The target is shikimate kinase from Methanomethylovorans.

Target sequence, possibly a single domain: MNITMIGMPGSGKTSIGREVARILECDFVDIDQLVRKKAGLSLQDIIDTEGDEALVKMEEKIVVGLKINDRMVISPGGSIVYSDKAMNYLKEKTIIIFLHTPLSRVKQQINNQDSRGIVGLKGRSFEILFAERFPLYQKYADMSIDIGDRDTISSVAAKIVEAVRYVPEK

Starting antibody Fv, numbered sequentially along each chain: VH: EVKLLESGGGLVQPGGSLKLSCAASGFTSRYRDMNWVRQAPGKGLEWIGEIELILDEINYTPSLKDKFIISRDNAKNTLYLQMIKVRSEDTALYYCVRIGLDPYWFESWGQGTLVTVSA VL: QAVVTQESALTTSPGETVTLTCRSSTGAVTTSHYANWVQEKPDHLFTGLIGGTSNRIPGVPARFSGSLIGDKAALTITGAQTEDEAIYFCALLYKMLWVFGGGTKLTVL

Here is the predicted structure of the unmutated complex.
């Protein structure tokens, strides 16, 4: 069973995905780490020097070149949904889970740590970015997990593990 | 349990060739970046190169790229290091290393195989 | 070619805090260099300690921590133990190329 975590930057997709991988005793793959390795630059530096579209194309190449076994949790960047090619590859090989985190909680998380390397953010509000991305998350997700005010990384990971028990294998 | 077993070391004359093997068990090596690292007697570690999980791309330390060929046989779950026209400075313990995925680290090391280049 | 420089030797005592450093010839060490720390004990026994600058490998004692200090990567041992006497290598990633430092011999007296 392979799982892909999608959601806004600051949604907790990476931390929750890591916990899901720990519970399921499988590999966790952070696509942003692979991008940084290939580029030798931070995500923000890639955007600043080569532009938003270059980052999306680089993510696309890494995703479609990744050999996906049957025991992986994959966390791509929040902008991967702009690549139909990458998302179709992931949809064929994984269960795609959208973490639907309330925008207020996402903004709180971004203000603390993850405000850099966000495709399409320059000169725009985070609300507008979410409105643009939300239909894409819904288009590609196999299931959506709503994040409540009292949810923790552990509680959300447990919901995901239970939810995927009853999904047919791809 | 993850294990890496290097083999194929031994005595070789200058100008000779040698092919080292790393048998992997407890995991499938095609789903990992796999590295070769060497340590000459009394010296530190030198990174030789890698084979990446992404499209089996191969990267070498630039000064070493004409001396070595990295490959893997996915059916045998085995990594290889072909040594070409060896010289005395190639005398070393040769290690294969599995790289962690999150984060990147030199996760699992083999015991090493000794190559001695002697006239 | 990038050069990674470490102290050749350091001496500490049990219970003391010691910091080993890792410098890049190309400039400041950043998180994109994925600094790794590896311990070598006698008979070439290699054990990973830290990866990705500050992430401790599971099972590594909590007294080991990784960070960036100024322009360098650093390994800090808080409350050194006699069994921590070893050679410590750092490795920095330059795009797809790893470069090891020369190693620091830590003596615990």
């Amino acid at each position: 069973m392979n799982i892909t975590m999608i959601g806004m930057p600051g949604s907790g997709k990476t931390s929750i995905g890591r916990e899901v991988a720990r519970i399921l005793e499988c590999d966790f793959v952070d696509i942003d780490q692979l991008v940084r390795k290939k580029a030798g630059l931070s995500l923000q530096d890639i955007i600043d020097t080569e532009g938003d579209e270059a980052l999306v194309k680089m993510e696309e190449k890494i995703v479609v070149g990744l050999k996906i076994n049957d025991r992986m949790v994959i966390s791509p960047g929040g902008s991967i949904v702009y690549s139909d090619k990458a998302m179709n590859y992931l949809k064929e090989k994984t269960i795609i889970i959208f973490l639907h985190t309330p925008l207020s909680r996402v903004k709180q998380q971004i203000n603390n740590q993850d405000s850099r390397g966000i495709v399409g953010l320059k000169g725009r509000s985070f609300e507008i970015l979410f409105a643009e991305r939300f239909p894409l998350y819904q288009k590609y997700a196999d299931m959506s997990i709503d994040i409540g005010d009292r949810d923790t990384i552990s509680s959300v990971a447990a919901k995901i593990v239970e939810a995927v028990r009853y999904v047919p294998e791809k | 349990e993850v294990k890496l077993l290097e083999s194929g070391g031994g005595l070789v004359q200058p100008g000779g060739s040698l092919k080292l093997s790393c048998a992997a068990s407890g995991f499938t090596s095609r789903y990992r970046d796999m590295n070769w690292v060497r340590q000459a007697p009394g010296k530190g570690l030198e990174w030789i190169g890698e084979i990446e999980l992404i499209l089996d791309e191969i990267n070498y330390t630039p000064s070493l790229k004409d001396k070595f060929i990295i490959s893997r046989d996915n059916a045998k779950n085995t990594l290889y290091l072909q040594m070409i026209k060896v010289r005395s400075e190639d005398t070393a313990l040769y290690y294969c290393v599995r790289i962690g995925l999150d984060p990147y680290w030199f996760e699992s090391w083999g015991q090493g195989t000794l190559v001695t280049v002697s006239a | 070619q990038a050069v990674v420089t470490q102290e050749s030797a350091l001496t500490t005592s049990p219970g003391e805090t010691v910091t080993l450093t890792c410098r890049s010839s190309t400039g400041a060490v950043t998180t994109s260099h994925y600094a790794n720390w590896v311990q070598e004990k006698p008979d070439h026994l290699f054990t990973g300690l830290i990866g990705g600058t500050s992430n401790r490998i599971p099972g590594v004692p909590a007294r080991f921590s990784g960070s960036l200090i100024g322009d360098k990567a650093a390994l800090t041992i808080t409350g050194a133990q006699t069994e921590d006497e070893a050679i410590y290598f750092c490795a920095l990633l330059y795009k797809m190329l790893w470069v090891f430092g020369g190693g620091t011999k830590l003596t615990v007296l």

All structures and binding outcomes here are computed, and none comes from an assay.

The first variant pairs heavy E50H with heavy D102W. Heavy Glu50 forms a salt bridge with target Lys37, while heavy Asp102 bridges to target Arg18, touches Phe28, hydrogen-bonds to Gln33 and lies near Asp30. Given both substitutions, the model expects roughly unaltered binding, so the starting design remains the running best. Heavy His50 loses its bridge, as heavy Glu52 does its two, but heavy Trp102 rests on target Arg18 and Gln33. That packing and new hydrogen bonds elsewhere may offset the losses.

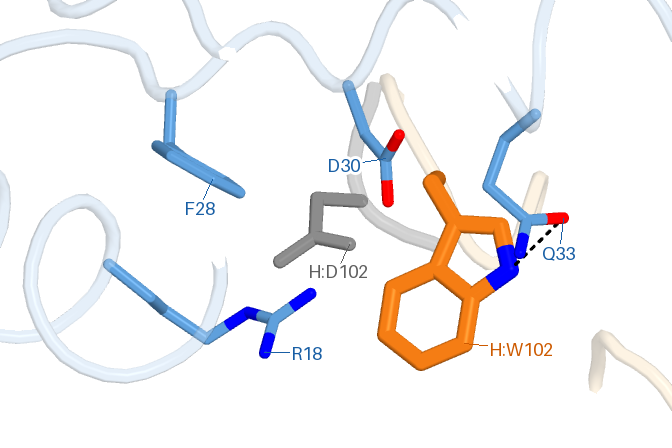
Heavy D102W beside target Arg18, Phe28, Asp30 and Gln33, with the old side chain gray, the new one orange and target residues blue. These views use one predicted model apiece and draw its polar contacts as dashes; the text goes by what most predictions agree on, which may be fewer bonds.

Light Y34H and K95Y replace a tyrosine hydrogen-bonded to target Gln33 and Arg36 and a lysine lying against target Ala39 and Gly40. If they go ahead, the running best is predicted to remain by far the better binder. No reliable pose emerges, so contacts cannot explain the drop.

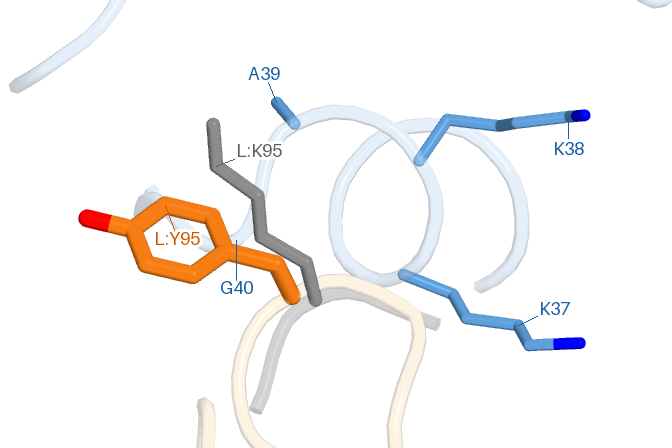
Light K95Y beside target Lys37, Lys38, Ala39 and Gly40.

Heavy D102N and Y104S alter the CDR-H3 partner of target Arg18 and the ring covering target Leu34 and Lys37. Relative to the running best, predicted binding deteriorates sharply. The variant cannot be placed with confidence; losing a charge and a ring together may leave the loop too little grip.

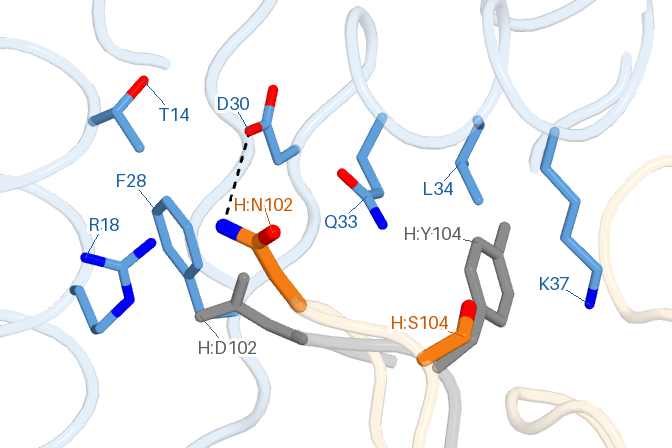
Heavy D102N and Y104S beside target Arg18, Gln33, Leu34 and Lys37.

Heavy I54L reshapes a CDR-H2 side chain that touches target Ile62, Gly65 and Leu66. The mutant is expected to bind less avidly than the running best. Leucine keeps target Ile62 and Leu66 but loses Gly65, suggesting that its branching fits less well in this setting.

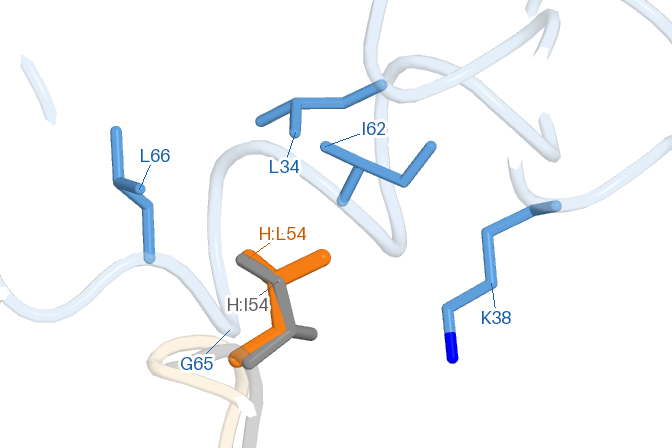
Heavy I54L beside target Ile62, Gly65 and Leu66.

Heavy D102Y comes with light S32L and M96E. Heavy Asp102 pairs with target Arg18, light Ser32 grazes target Gly40 through Ser42, and light Met96 leans on target Lys38. The computed consequence is that binding worsens. Light Glu96 bridges to target Lys38, light Leu32 meets target Arg36 and Leu41, and heavy Tyr102 covers target Arg18 without a salt bridge. The lost bridge may outweigh the gains, though no substitution is isolated.

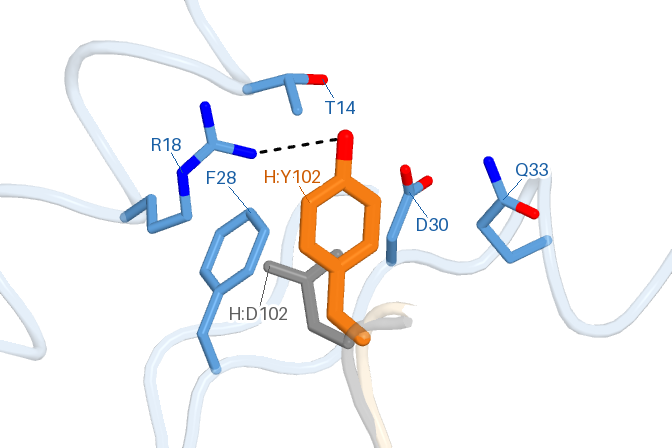
Heavy D102Y beside target Arg18, Phe28, Asp30 and Gln33.

Heavy Y104W enlarges the ring on target Leu34 and Lys37. It is predicted to be unfavorable for binding. Tryptophan also reaches target Gln33, but heavy Glu52 loses its bridge to target Lys37, so the added bulk may disturb neighboring pairs.

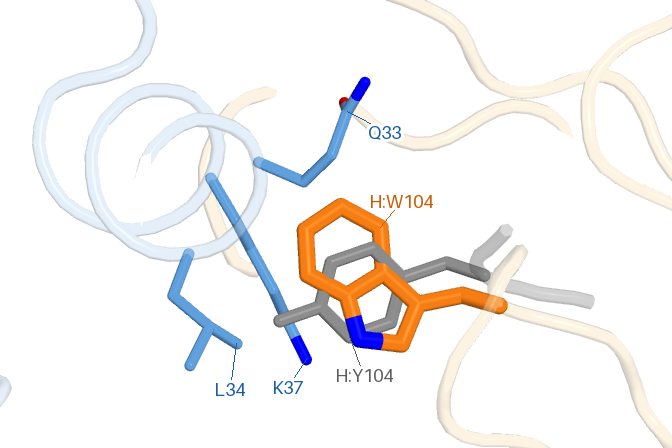
Heavy Y104W beside target Gln33, Leu34 and Lys37.

Light Y34F removes the hydroxyl from the CDR-L1 tyrosine that hydrogen-bonds to target Arg36 and the Gln33 backbone. Given this substitution, the model expects improved binding, and the variant becomes the running best. Phenylalanine lies against target Gln33, Arg36 and Lys37. Their side chains have long carbon stems, which may suit a plain ring better than a hydroxyl that must shed water to bind.

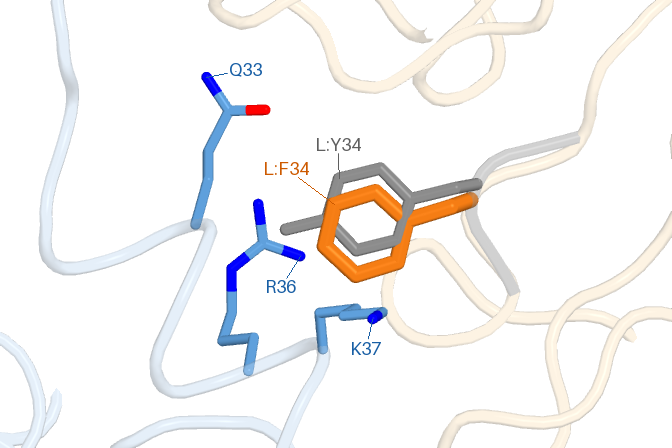
Light Y34F beside target Gln33, Arg36 and Lys37.

Heavy R30D, L53H and E57I replace an arginine near the like-charged target Lys67, a leucine on target Leu66 and a glutamate bridged to target Lys38. If they go ahead, the running best is expected to stay the better binder. None of the new residues makes firm contact, and heavy Glu52 also loses its bridge to target Lys38. These losses probably exceed any relief from repulsion.

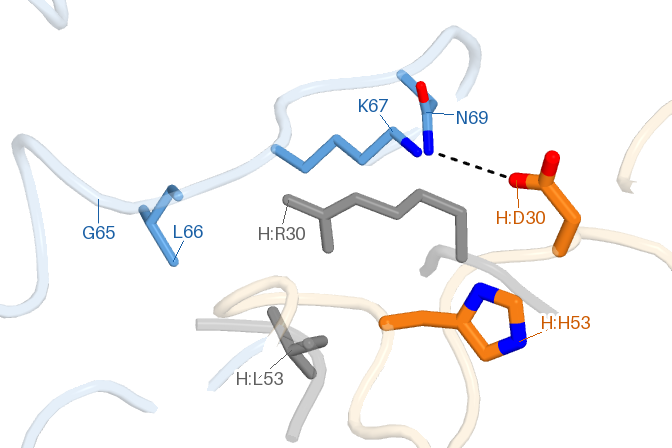
Heavy L53H and R30D beside target Gly65, Leu66, Lys67 and Asn69.

Heavy L55I and L101F change leucines touching target Gly65 and Asp27, respectively. Relative to the running best, modelled binding stays about the same, and neither is kept. Heavy Phe101 finds the hydrophobic target Val29 and Leu34, but heavy Ile55 only skims the surface and heavy Arg32 loses its bridge to target Asp27. Gains and losses appear to cancel.

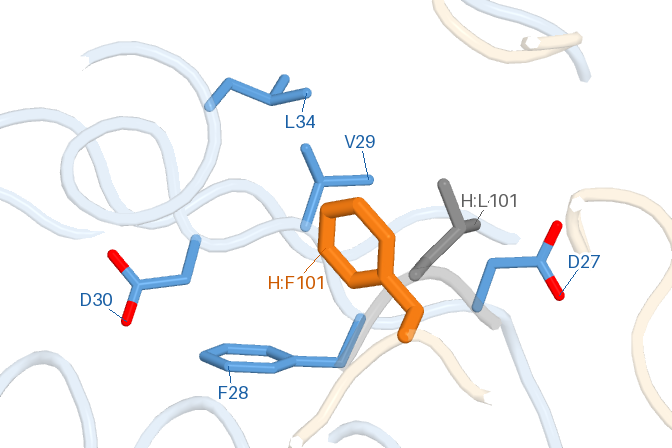
Heavy L101F beside target Asp27, Val29 and Leu34.

Heavy P103F replaces a CDR-H3 proline that just brushes target Gln33. The mutant is predicted to bind less avidly than the running best. Phenylalanine reaches target Arg18, while heavy Asp102 loses its hydrogen bond to target Gln33. Proline's rigidity may help position the loop.

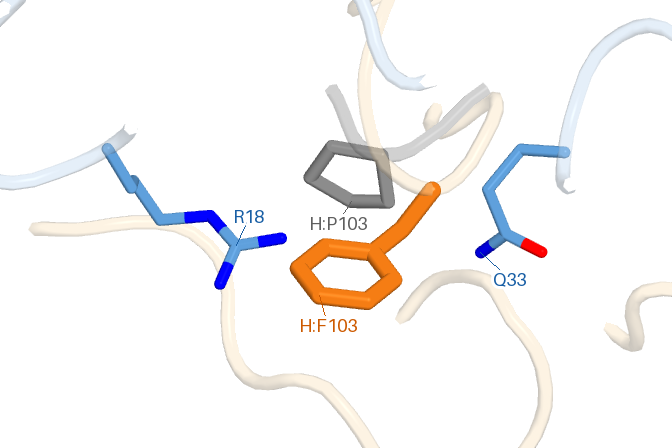
Heavy P103F beside target Arg18 and Gln33.

Heavy D102R accompanies light F34E and L93R. The aspartate pairs with target Arg18, the phenylalanine covers target Gln33, Arg36 and Lys37, and the leucine touches target Lys37. The computed consequence is much worse binding. There is no dependable pose, but arginines facing basic residues and the loss of a ring are plausible causes.

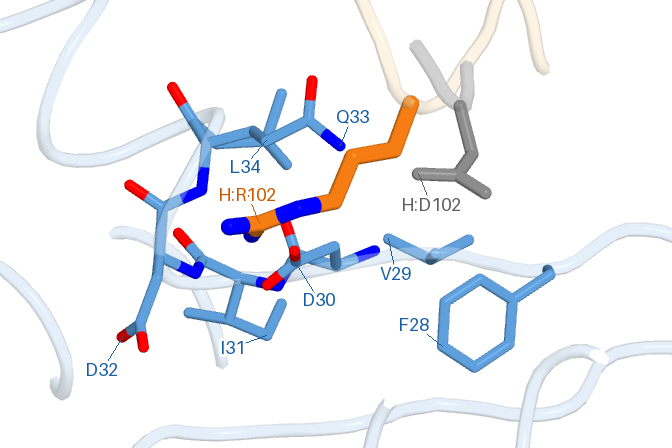
Heavy D102R, laid onto the earlier design's pose, beside target Phe28, Asp30 and Gln33.

Light F34I exchanges the ring on target Gln33, Arg36 and Lys37 for a branched side chain. The model finds it unfavorable for binding. Isoleucine retains only target Lys37, suggesting that the position needs a broad ring as well as hydrophobicity.

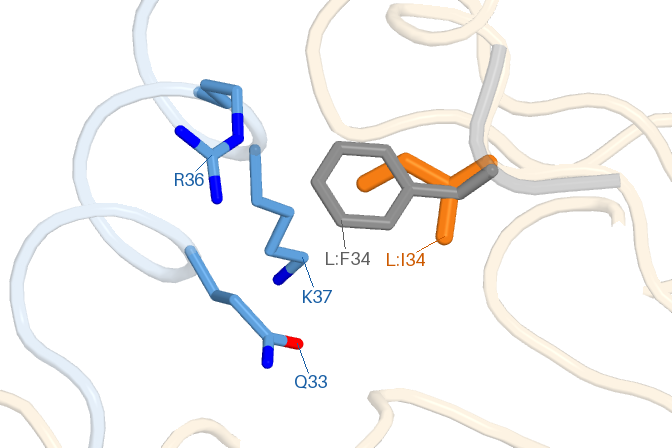
Light F34I beside target Gln33, Arg36 and Lys37.

Heavy Y104W returns, now alongside light Phe34, where the tyrosine touches target Leu34 and Lys37 and hydrogen-bonds to the latter. Given this substitution, the model expects diminished binding. Tryptophan adds target Gln33 but gives up the hydrogen bond, and heavy Glu52 loses its bridges to target Lys37 and Lys38. Crowding again seems likely.

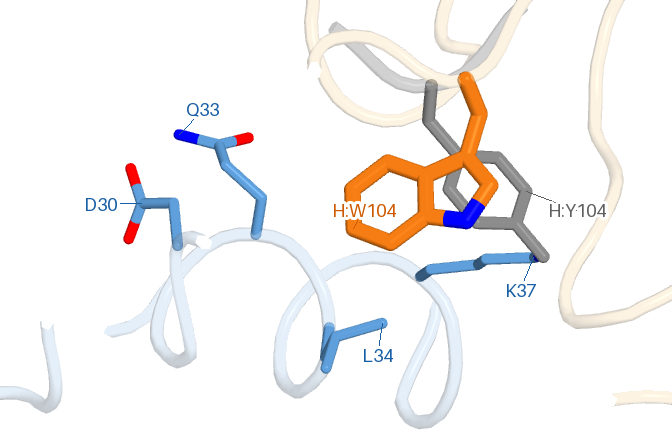
Heavy Y104W beside target Asp30, Gln33, Leu34 and Lys37.

Heavy I54L is combined with light M96G. The isoleucine touches target Ile62, Gly65 and Leu66, and the CDR-L3 methionine touches target Lys38. If both go ahead, the running best is predicted to be outperformed, so both are carried forward. Light Gly96 makes a backbone-to-backbone hydrogen bond with target Lys37; heavy Leu54 makes another with target Lys67 and rests on target Val29 and Leu66. Since heavy I54L alone fares worse in the starting design, glycine may allow a closer fit that suits leucine, although it is never tested separately.

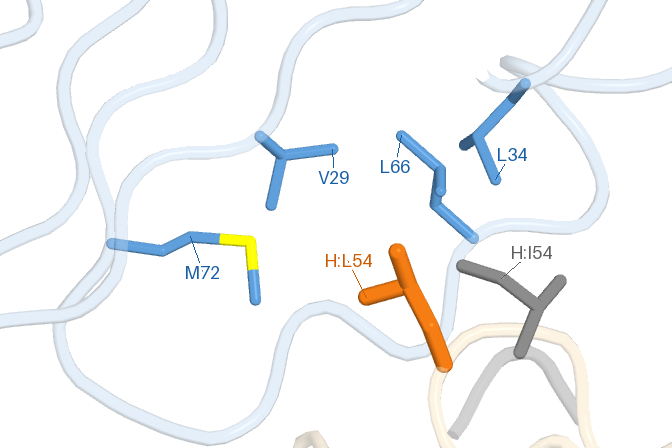
Heavy I54L, with the old binder laid onto the new pose, beside target Val29, Leu34, Leu66 and Met72.

Heavy L55Y and D56G replace a leucine against target Lys38, Ile62, Gly65 and Leu66 and an aspartate against target Lys67. Relative to the running best, predicted binding is little changed, and the pair is dropped. Heavy Tyr55 hydrogen-bonds to the target backbone at Lys61 and Gly65, but heavy Gly56 has no lasting contact and heavy Leu54 loses its bond to target Lys67. This looks like an even trade.

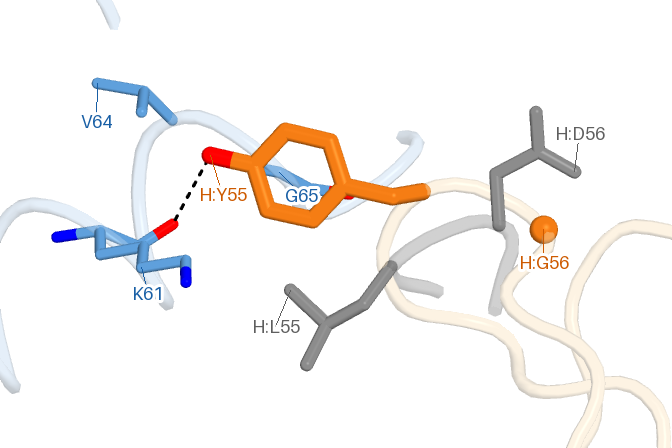
Heavy L55Y and D56G, with the old binder laid onto the new pose, beside target Lys61, Val64 and Gly65.

Heavy D33V joins light T31D and S32D. Heavy Asp33 bridges to target Lys37, light Thr31 bonds through its backbone to target Arg36, and light Ser32 bonds to the backbone of target Leu41 and Ser42. The mutant is expected to bind more avidly than the running best, and replaces it. Heavy Val33 has no stable contact, light Asp31 keeps the backbone bond, and light Asp32 gains a salt bridge to target Arg36 despite lying near target Asp45. The new bridge may repay the lost one, since target Lys37 still has heavy Glu50, but the substitutions cannot be credited individually.

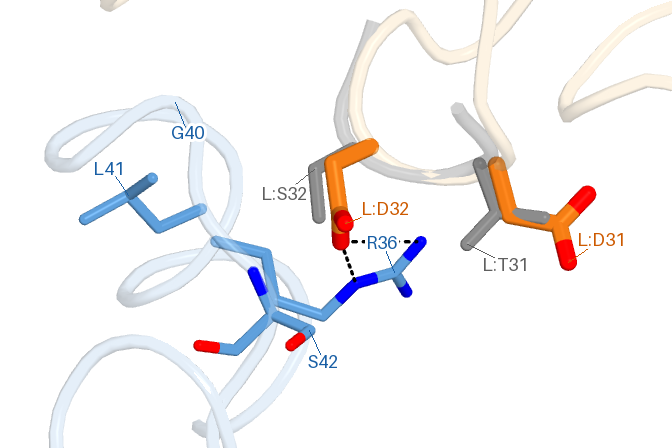
Light S32D and T31D beside target Arg36, Gly40, Leu41 and Ser42.

The overall best carries heavy D33V and I54L with light T31D, S32D, Y34F and M96G. Its interface is confidently modelled, and it is predicted to bind far better than the starting design.

Final sequence: VH: EVKLLESGGGLVQPGGSLKLSCAASGFTSRYRVMNWVRQAPGKGLEWIGEIELLLDEINYTPSLKDKFIISRDNAKNTLYLQMIKVRSEDTALYYCVRIGLDPYWFESWGQGTLVTVSA VL: QAVVTQESALTTSPGETVTLTCRSSTGAVTDDHFANWVQEKPDHLFTGLIGGTSNRIPGVPARFSGSLIGDKAALTITGAQTEDEAIYFCALLYKGLWVFGGGTKLTVL

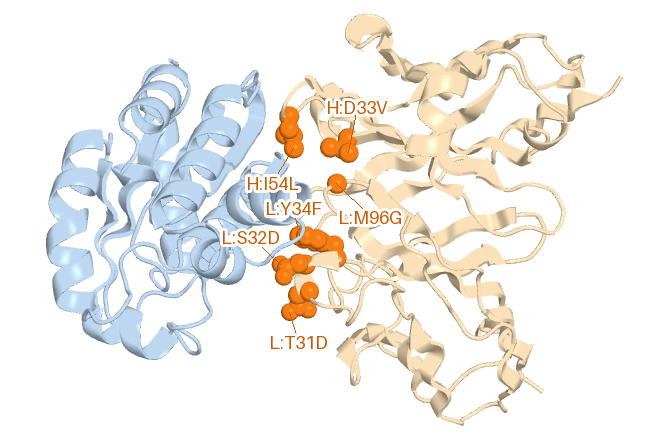
The final complex, with the target pale blue, the binder pale orange and side chains that differ from the start as orange spheres.

The predictions favor acidic partners for this target's basic residues: heavy Glu50 for target Lys37, heavy Glu57 for target Lys38, heavy Asp102 for target Arg18 and light Asp32 for target Arg36. Heavy Arg32 supplies the opposite pairing with target Asp27. Along the target helix from Gln33 to Lys37, they favor phenylalanine at light 34 and tyrosine at heavy 104, supported by light Leu93. Light Gly96 and heavy Leu54 together add backbone hydrogen bonds, while heavy Leu55 covers target Ile62 and Leu66.

The predictions disfavor tryptophan at heavy 104, phenylalanine at heavy 103 and isoleucine at light 34. Combinations that put a polar replacement at light 34 also fare worse, and none that removes the charge at heavy 102 improves predicted binding.